Antibody designs against a Bacillales NUDIX hydrolase

Target sequence: MIMPTHIVAVGGIVEDHQGNILLVKTKDGGWVFPGGQVEVGENLTDALFREIEEESGIEVKVSHLIGIYSNTGIHKWYDGVTDVPTKVMLDFVCQPLGGELSVSDETTDSR

Starting antibody Fv: VH: QVQLLQSGAELVRPGSSVKISCKASGYTFTYYYIHWVKQRPGQGLEWIGQIYPRKDKIHYNGNFRDKATLTADKSSSTAYMHLSSLTSEDSAVYFCARVQYGIGGLSYWGQGTLVTVSA VL: DIQMTQSPASLSVSVGETVTITCRASENIGNYLIWYQQKQGKSPQLLVYAADELADGVPSRFSGSGSGTQYSLKINSLQSEDFGSYYCQHRSKKPYTFGAGTKLEIK

This is the structural model for those sequences.
Amino acid sequence: MIMPTHIVAVGGIVEDHQGNILLVKTKDGGWVFPGGQVEVGENLTDALFREIEEESGIEVKVSHLIGIYSNTGIHKWYDGVTDVPTKVMLDFVCQPLGGELSVSDETTDSR
Amino acid sequence: QVQLLQSGAELVRPGSSVKISCKASGYTFTYYYIHWVKQRPGQGLEWIGQIYPRKDKIHYNGNFRDKATLTADKSSSTAYMHLSSLTSEDSAVYFCARVQYGIGGLSYWGQGTLVTVSA
Amino acid sequence: DIQMTQSPASLSVSVGETVTITCRASENIGNYLIWYQQKQGKSPQLLVYAADELADGVPSRFSGSGSGTQYSLKINSLQSEDFGSYYCQHRSKKPYTFGAGTKLEIK
Repeated sequence: MIMPTHIVAVGGIVEDHQGNILLVKTKDGGWVFPGGQVEVGENLTDALFREIEEESGIEVKVSHLIGIYSNTGIHKWYDGVTDVPTKVMLDFVCQPLGGELSVSDETTDSR
Repeated sequence: QVQLLQSGAELVRPGSSVKISCKASGYTFTYYYIHWVKQRPGQGLEWIGQIYPRKDKIHYNGNFRDKATLTADKSSSTAYMHLSSLTSEDSAVYFCARVQYGIGGLSYWGQGTLVTVSA
Repeated sequence: DIQMTQSPASLSVSVGETVTITCRASENIGNYLIWYQQKQGKSPQLLVYAADELADGVPSRFSGSGSGTQYSLKINSLQSEDFGSYYCQHRSKKPYTFGAGTKLEIK
């Protein structure tokens, strides 16, 4: 029996006391909320904290869960043959605990 | 049961070097920064720097950039700090420590490694 | 680098007294302040994070406060196990500097 596989991903909206929101710049030039894949055996919120710090230098705590989402379509790798696993996405509101939450190469001020 | 176990005390001569180890257990070593902190006898704490084994990212306190070199061995889950050109000012207890996600502070500390620089 | 000025450097007090330790940052640190306790011959232990949040297991007689550049740790009704050294640390930006410490001694 082959065990089913899913990609689990987490994302965070980080808002400081002044209403500034953390965004990070993707490799293709867009600005997105920080996040990434949960590794096998990793706690969901630990993965969130790790990815946010790794991408932005900002340490956070979780305030609450925003939602749980999935993509359910069948997707292929760029080779046209390999199936991409279904992604389960969990998004959280976070508060900063350290690091510089400001306008930078990887962050921008927004409301 | 996060545990940071440091190497034993070192008695060394001025001008030499020493390498302190910090072996991590009870968690996935590559997912967390390891921080290093100096404490001279009867004095306060001094942040030396941090290393992130997953991406080999290292940040130093400028005061230690020419004194300390941080490395990590992912296969043994061990962080290292190399101290060079030792003087009596380097005689201290050196701690490794790990953050706790969700708090941001250093919640897990090694037991400390005493380095004594003596002629 | 952000400098952390901690006062007093030492304090001699009796069990049951109330103690306030202060920490001043050279610039706004946005409540990214940690308090540690270190008993003689031991590793530091985290007491307070985010300026006013108690770590798990820390007695309620401890409290943190402050904002901007001025922060305080208060110990109400001091117990014998509270003697030792206390350090603040900011985590606003690298390097994450510590205050010089406050040694709390039994009178």

The site on this NUDIX hydrolase is largely acidic. A helix presents Asp46, Phe49, Arg50, Glu53 and Glu54, a loop adds Glu39 and Glu42, and strands and a further loop supply Glu59 to Lys61 and Pro96 to Glu100. Antibody residues are numbered sequentially along each chain. All structures and binding outcomes here are model predictions, and experiments might show otherwise.

Design 1. Modeling suggested that changing heavy-chain tyrosine 33 to lysine left affinity about where it started. The tyrosine had rested against target Glu53, and the lysine formed a salt bridge with it instead. Heavy-chain Lys55 meanwhile lost its bridge to target Glu54, so one ion pair may have offset the other. The edit was not kept.

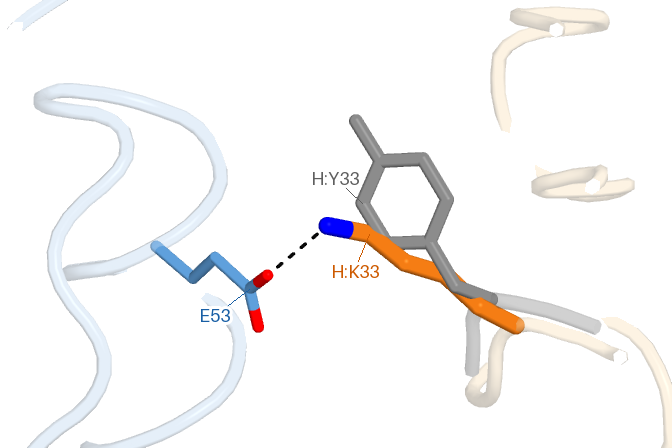
Heavy-chain tyrosine 33 to lysine beside target Glu53, with the old side chain gray, the new one orange and target residues blue. Here and below, any dashes link polar atoms that lie close in one sampled model; a bond that most other predictions lack is treated as absent in the text.

Design 2. With heavy-chain tyrosine 31 to histidine, heavy-chain arginine 54 to tyrosine and light-chain serine 92 to leucine, predicted binding weakened. His31 hydrogen-bonded to target Glu39 and Glu42, where the tyrosine had packed, but Tyr54 gave up the arginine's salt bridges to target Glu39 and Glu54. Light-chain position 92 stayed peripheral. No single edit could be blamed.

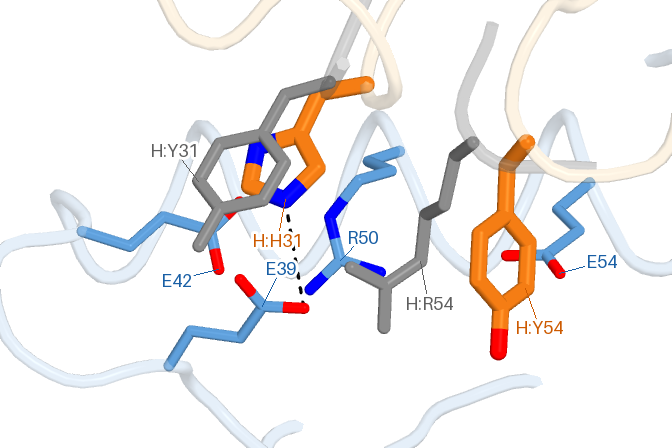
Heavy-chain tyrosine 31 to histidine and arginine 54 to tyrosine, with target Glu39, Glu42, Arg50 and Glu54.

Design 3. Introducing heavy-chain isoleucine 103 to asparagine and glycine 104 to asparagine produced a large loss in computed binding. Both original residues had only grazed target Leu97, the glycine also Glu59, and the variant could not be placed reliably. Such light contacts did not explain the loss, though the CDR-H3 loop may need glycine's flexibility.

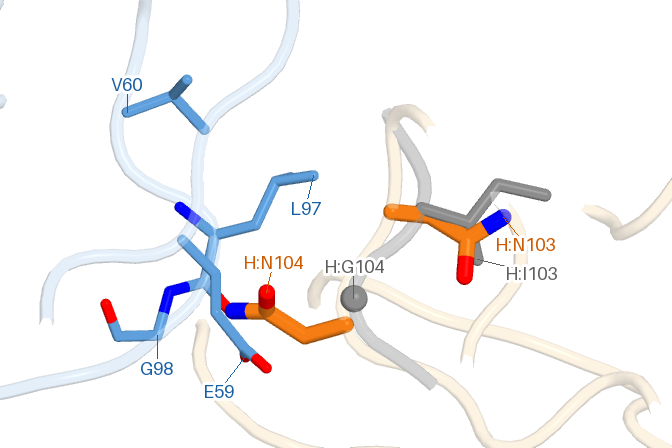
Heavy-chain isoleucine 103 and glycine 104, each to asparagine, laid onto the earlier pose near target Glu59 and Leu97.

Design 4. Heavy-chain tyrosine 33 to phenylalanine, light-chain tyrosine 32 to aspartate and light-chain serine 92 to tyrosine were likely a major setback together. No dependable complex emerged. Light-chain Tyr32 had lain across target Pro96, Leu97 and Gly98, a nonpolar patch that a short, charged aspartate would presumably cover poorly.

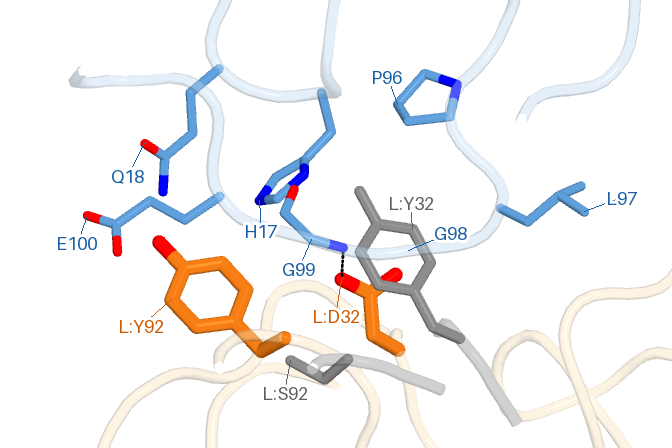
Light-chain tyrosine 32 to aspartate and serine 92 to tyrosine, with target His17 and Pro96 to Glu100.

Design 5. Heavy-chain isoleucine 103 to tyrosine hardly moved predicted binding. Both side chains just brushed target Leu97, suggesting room for a ring but little for it to grip. The starting antibody remained the best design so far.

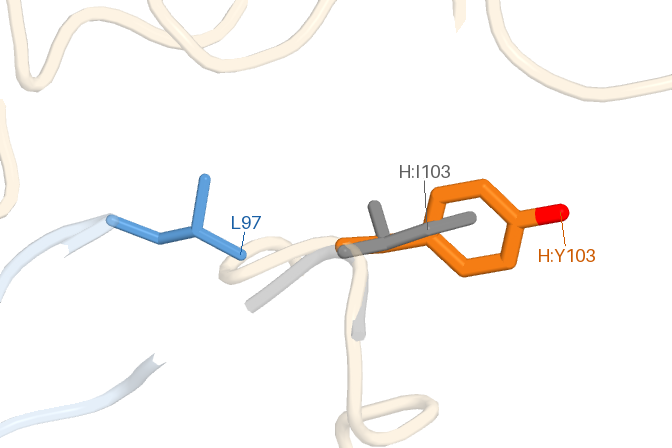
Heavy-chain isoleucine 103 to tyrosine beside target Leu97.

Design 6. After heavy-chain tyrosine 52 to glutamate and glycine 102 to tyrosine, the modeled antibody lost much of its affinity. Its position on the target became uncertain. Tyr52 had hydrogen-bonded to target Glu54, which a glutamate could repel. Gly102 had sat close to target Phe49, Val60, Lys61 and Leu97, where a ring might not fit.

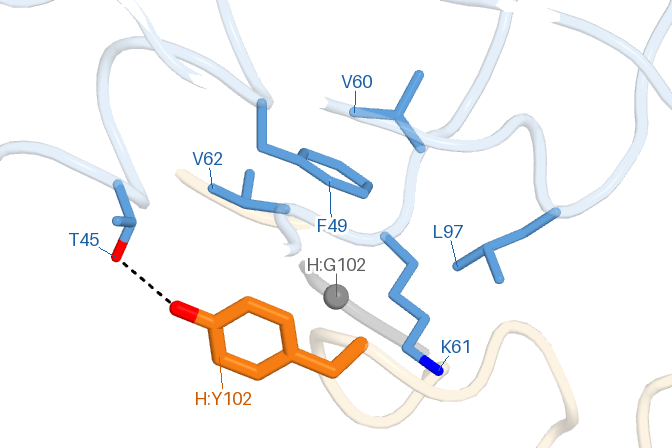
Heavy-chain glycine 102 to tyrosine among target Phe49, Val60, Lys61 and Leu97.

Design 7. For heavy-chain tyrosine 101 to histidine, glycine 102 to alanine and glycine 104 to asparagine, predicted binding was far weaker than for the best design so far. Tyr101 had packed against target Phe49 and Arg50, and the variant gave no trustworthy geometry. Shrinking that ring and replacing both glycines may have disturbed the loop's fit.

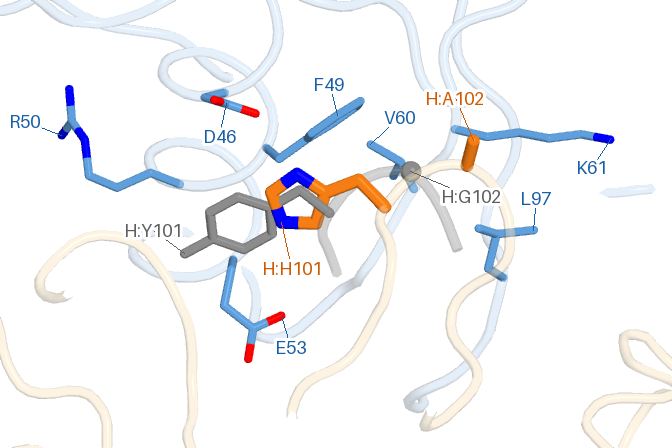
Heavy-chain tyrosine 101 to histidine and glycine 102 to alanine, with target Phe49, Arg50, Val60 and Leu97.

Design 8. Heavy-chain arginine 54 to tyrosine with light-chain tyrosine 32 to phenylalanine produced a steep drop in computed binding. The first removed the charge paired with target Glu39 and Glu54, while the second removed only a hydroxyl from the ring over target Pro96 to Gly98. With no reliable structure, the contacts could not explain the size of the drop.

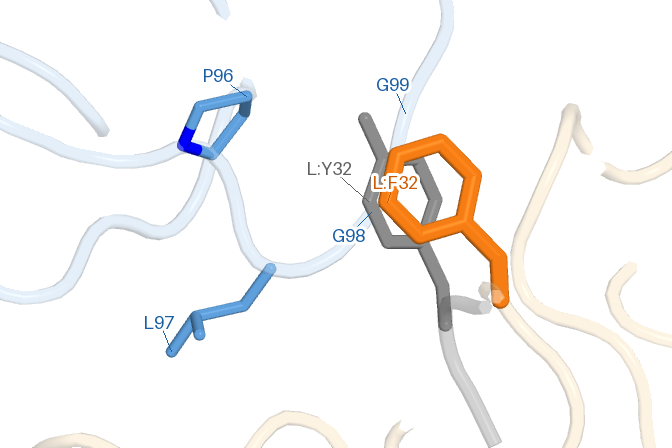
Light-chain tyrosine 32 to phenylalanine against target Pro96 to Gly99.

Design 9. Heavy-chain tyrosine 33 to arginine plus arginine 54 to glutamine was likely a step backward. The pair put a positive charge near target Glu53 and withdrew one from target Glu39 and Glu54. The modeled arrangement was too uncertain to show whether a replacement salt bridge formed.

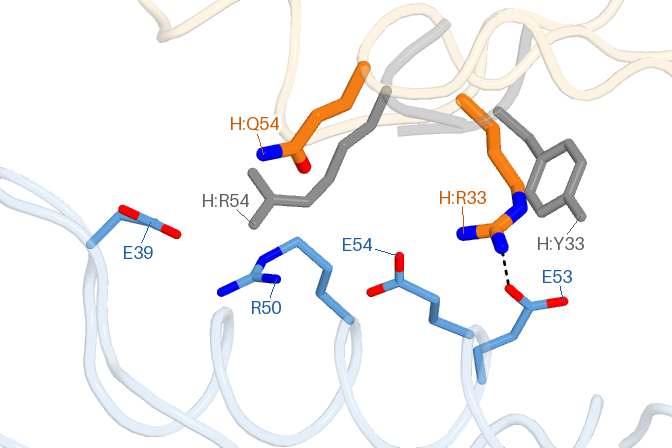
Heavy-chain tyrosine 33 to arginine and arginine 54 to glutamine, with target Glu39, Arg50, Glu53 and Glu54.

Design 10. Heavy-chain tyrosine 33 to isoleucine, heavy-chain glycine 104 to glutamate and light-chain serine 92 to lysine severely impaired predicted binding. No convincing placement was found. The edits removed the ring beside target Glu53, added a base near target Glu100 and put an acid near target Glu59, where repulsion was one possible cost.

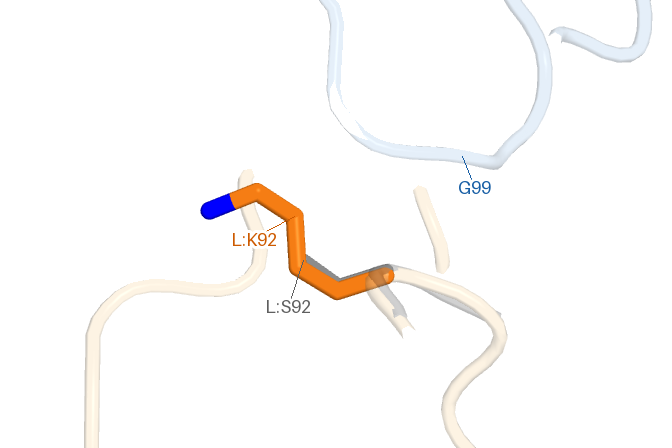
Light-chain serine 92 to lysine, laid onto the earlier pose beside target Gly99.

Design 11. Modeling suggested that heavy-chain tyrosine 52 to histidine with light-chain alanine 50 to isoleucine raised affinity. His52 lost the tyrosine's hydrogen bond to target Glu54 and made only glancing contact. Ile50, however, packed against target Leu97, which the alanine had scarcely reached. That hydrophobic contact was the more plausible source of the gain, although it was not tested alone. Both edits were carried forward.

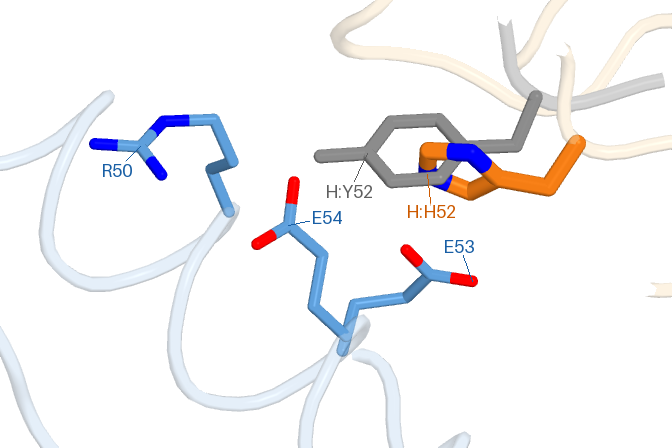
Heavy-chain tyrosine 52 to histidine, with target Arg50, Glu53 and Glu54.

Design 12. With light-chain tyrosine 32 to asparagine and serine 92 to glutamate, predicted binding fell far below that of design 11. The complex was poorly defined. The ring covering target Pro96 to Gly98 was gone and an acid had been added near target Glu100, either of which could have hurt.

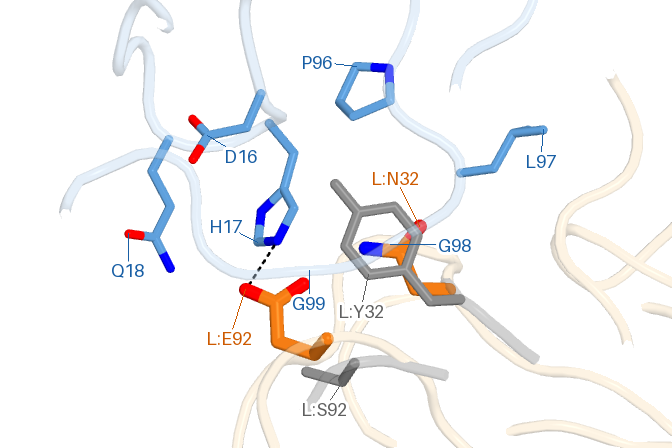
Light-chain tyrosine 32 to asparagine and serine 92 to glutamate, with target His17 and Pro96 to Gly99.

Design 13. Introduced into the best design so far, heavy-chain arginine 54 to glutamate, lysine 55 to proline and glycine 102 to leucine caused a large computed loss of binding. The antibody had no well-determined position. Two bases that had paired with target Glu39 and Glu54 were removed, proline may have distorted CDR-H2, and leucine may have crowded target Phe49 and Val60.

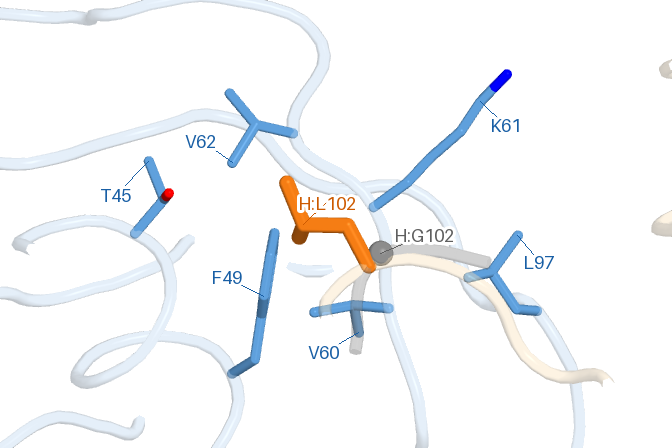
Heavy-chain glycine 102 to leucine, laid onto the earlier pose among target Phe49, Val60, Lys61 and Leu97.

Design 14. Heavy-chain tyrosine 33 to tryptophan was likely an improvement. The larger ring still packed on target Glu53, reached target Gly57 and hydrogen-bonded to the Glu53 backbone. Heavy-chain Tyr101 gained contact with target Asp46 and Glu53, and heavy-chain Lys57 bonded to the target Glu55 backbone, though light-chain Tyr49 left target Leu97. The indole apparently seated the heavy chain better against the helix, and it was kept.

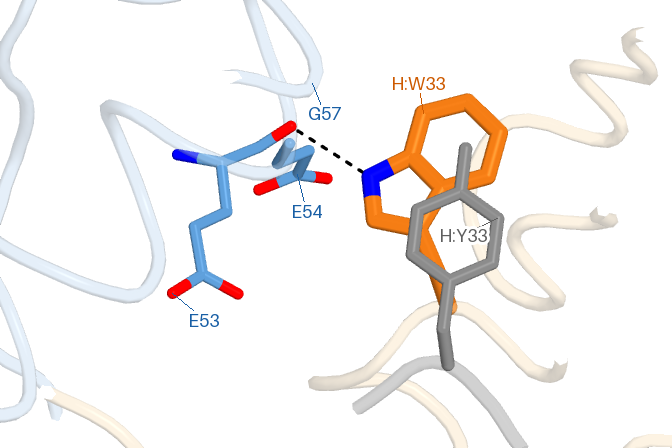
Heavy-chain tyrosine 33 to tryptophan, with target Glu53, Glu54 and Gly57.

Design 15. Heavy-chain tyrosine 31 to tryptophan, histidine 52 to tyrosine and valine 99 to arginine together improved predicted binding over design 14. Trp31 extended the packing on target Glu39 and Arg50 to Gly41 and Glu42, and the restored Tyr52 regained its hydrogen bond to target Glu54. Where valine had merely packed on target Glu59, Arg99 bridged both Glu53 and Glu59, a natural role for a long, basic side chain. Light-chain Tyr49 and Glu53 recovered contact with target Leu97 and Lys61, respectively, while the new contacts of heavy-chain Trp33 and Lys57 from design 14 disappeared. All three edits were kept and shared the credit.

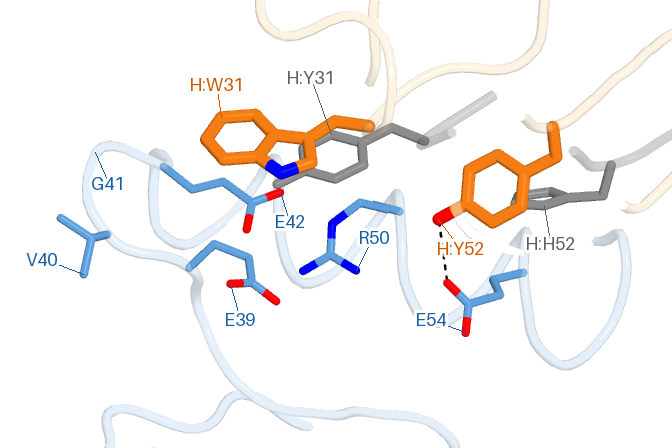
Heavy-chain tyrosine 31 to tryptophan and histidine 52 to tyrosine, with target Glu39 to Glu42, Arg50 and Glu54.

Design 16. Upon changing heavy-chain arginine 54 to glutamate, the modeled antibody roughly retained its affinity. The arginine had bridged target Glu39 and Glu54 but sat near the like-charged target Arg50, and the glutamate made no stable contact. Heavy-chain Lys57 took up a bridge to target Glu54, while heavy-chain Tyr52 lost its hydrogen bond and light-chain Glu53 its salt bridge. Relieved repulsion and the substitute lysine may have compensated, which cautioned against blaming earlier losses on position 54 alone. The edit was not kept.

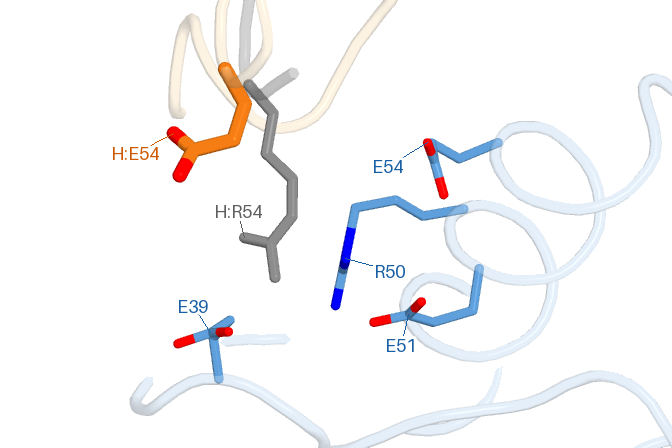
Heavy-chain arginine 54 to glutamate, with target Glu39, Arg50, Glu51 and Glu54.

Design 17. With heavy-chain tyrosine 32 to asparagine and tyrosine 101 to arginine, predicted binding was weaker than for design 15. Asn32 lost a faint contact with target Asp46. Arg101 stayed on target Phe49 and Arg50 and bridged Glu53, but also left Asp46. Light-chain Lys94 paired with target Glu100, while heavy-chain Trp33, Lys55 and Lys57 lost contacts on the helix. The added ion pairs seemingly did not repay the lost packing.

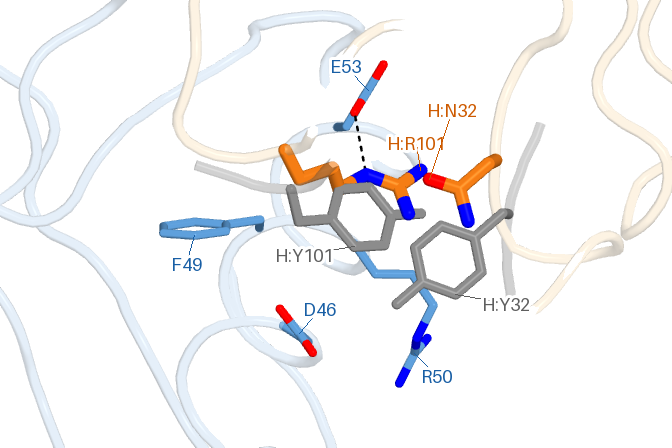
Heavy-chain tyrosine 32 to asparagine and tyrosine 101 to arginine, with target Asp46, Phe49, Arg50 and Glu53.

Design 18. Heavy-chain tyrosine 52 to lysine with isoleucine 103 to tyrosine produced a loss in computed binding. Lys52 replaced the hydrogen bond to target Glu54 with a salt bridge, but heavy-chain Arg54 and Lys57 lost their bonds to that residue. Tyr103 again only skimmed target Leu97. Since that edit had been neutral in design 5, suspicion fell on the lysine, perhaps one base too many around a single glutamate.

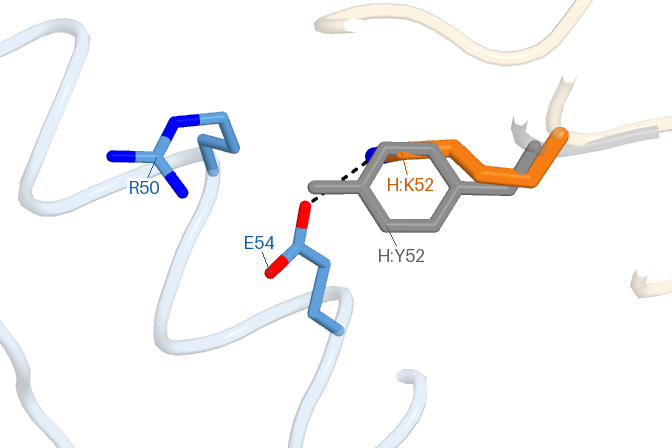
Heavy-chain tyrosine 52 to lysine, with target Arg50 and Glu54.

Design 15 was the best overall, with a confidently modeled interface and far better predicted binding than the start. It retained heavy-chain Trp31, Trp33 and Arg99 and light-chain Ile50.

Final sequence: VH: QVQLLQSGAELVRPGSSVKISCKASGYTFTWYWIHWVKQRPGQGLEWIGQIYPRKDKIHYNGNFRDKATLTADKSSSTAYMHLSSLTSEDSAVYFCARRQYGIGGLSYWGQGTLVTVSA VL: DIQMTQSPASLSVSVGETVTITCRASENIGNYLIWYQQKQGKSPQLLVYIADELADGVPSRFSGSGSGTQYSLKINSLQSEDFGSYYCQHRSKKPYTFGAGTKLEIK

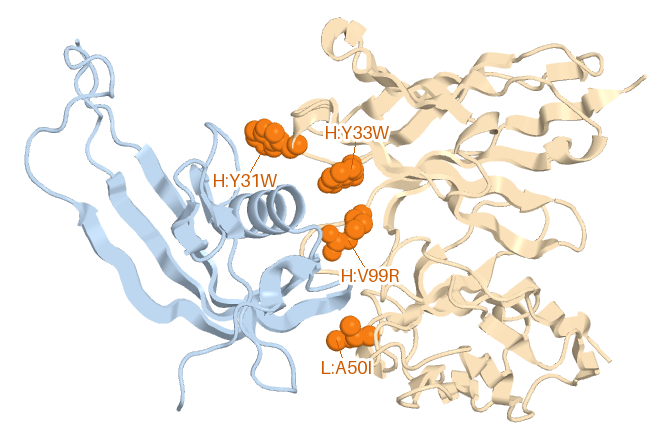
The final complex, with the target pale blue, the antibody pale orange and side chains that differ from the start as orange spheres.

The predictions favored aromatic rings along the target's helix and neighboring loop: heavy-chain Trp31 over Glu39 to Glu42, Trp33 on Glu53, Tyr52 on Glu54 and Tyr101 across Asp46, Phe49 and Arg50. Only Trp33 showed a gain in isolation. Around target Leu97 they favored nonpolar cover from light-chain Tyr32, Tyr49 and Ile50. The preferred design also placed heavy-chain Arg99 between target Glu53 and Glu59, light-chain Arg91 at target Glu59 and light-chain Glu53 opposite target Lys61. Heavy-chain positions 54 and 103 each tolerated a very different side chain.

The models argued against trading interface rings for bases simply because the site is acidic, since those salt bridges came with losses elsewhere and no net gain. Every design that replaced heavy-chain Gly102, heavy-chain Gly104 or light-chain Tyr32 was predicted to bind far worse, always alongside other edits, so the predictions favored leaving those three alone.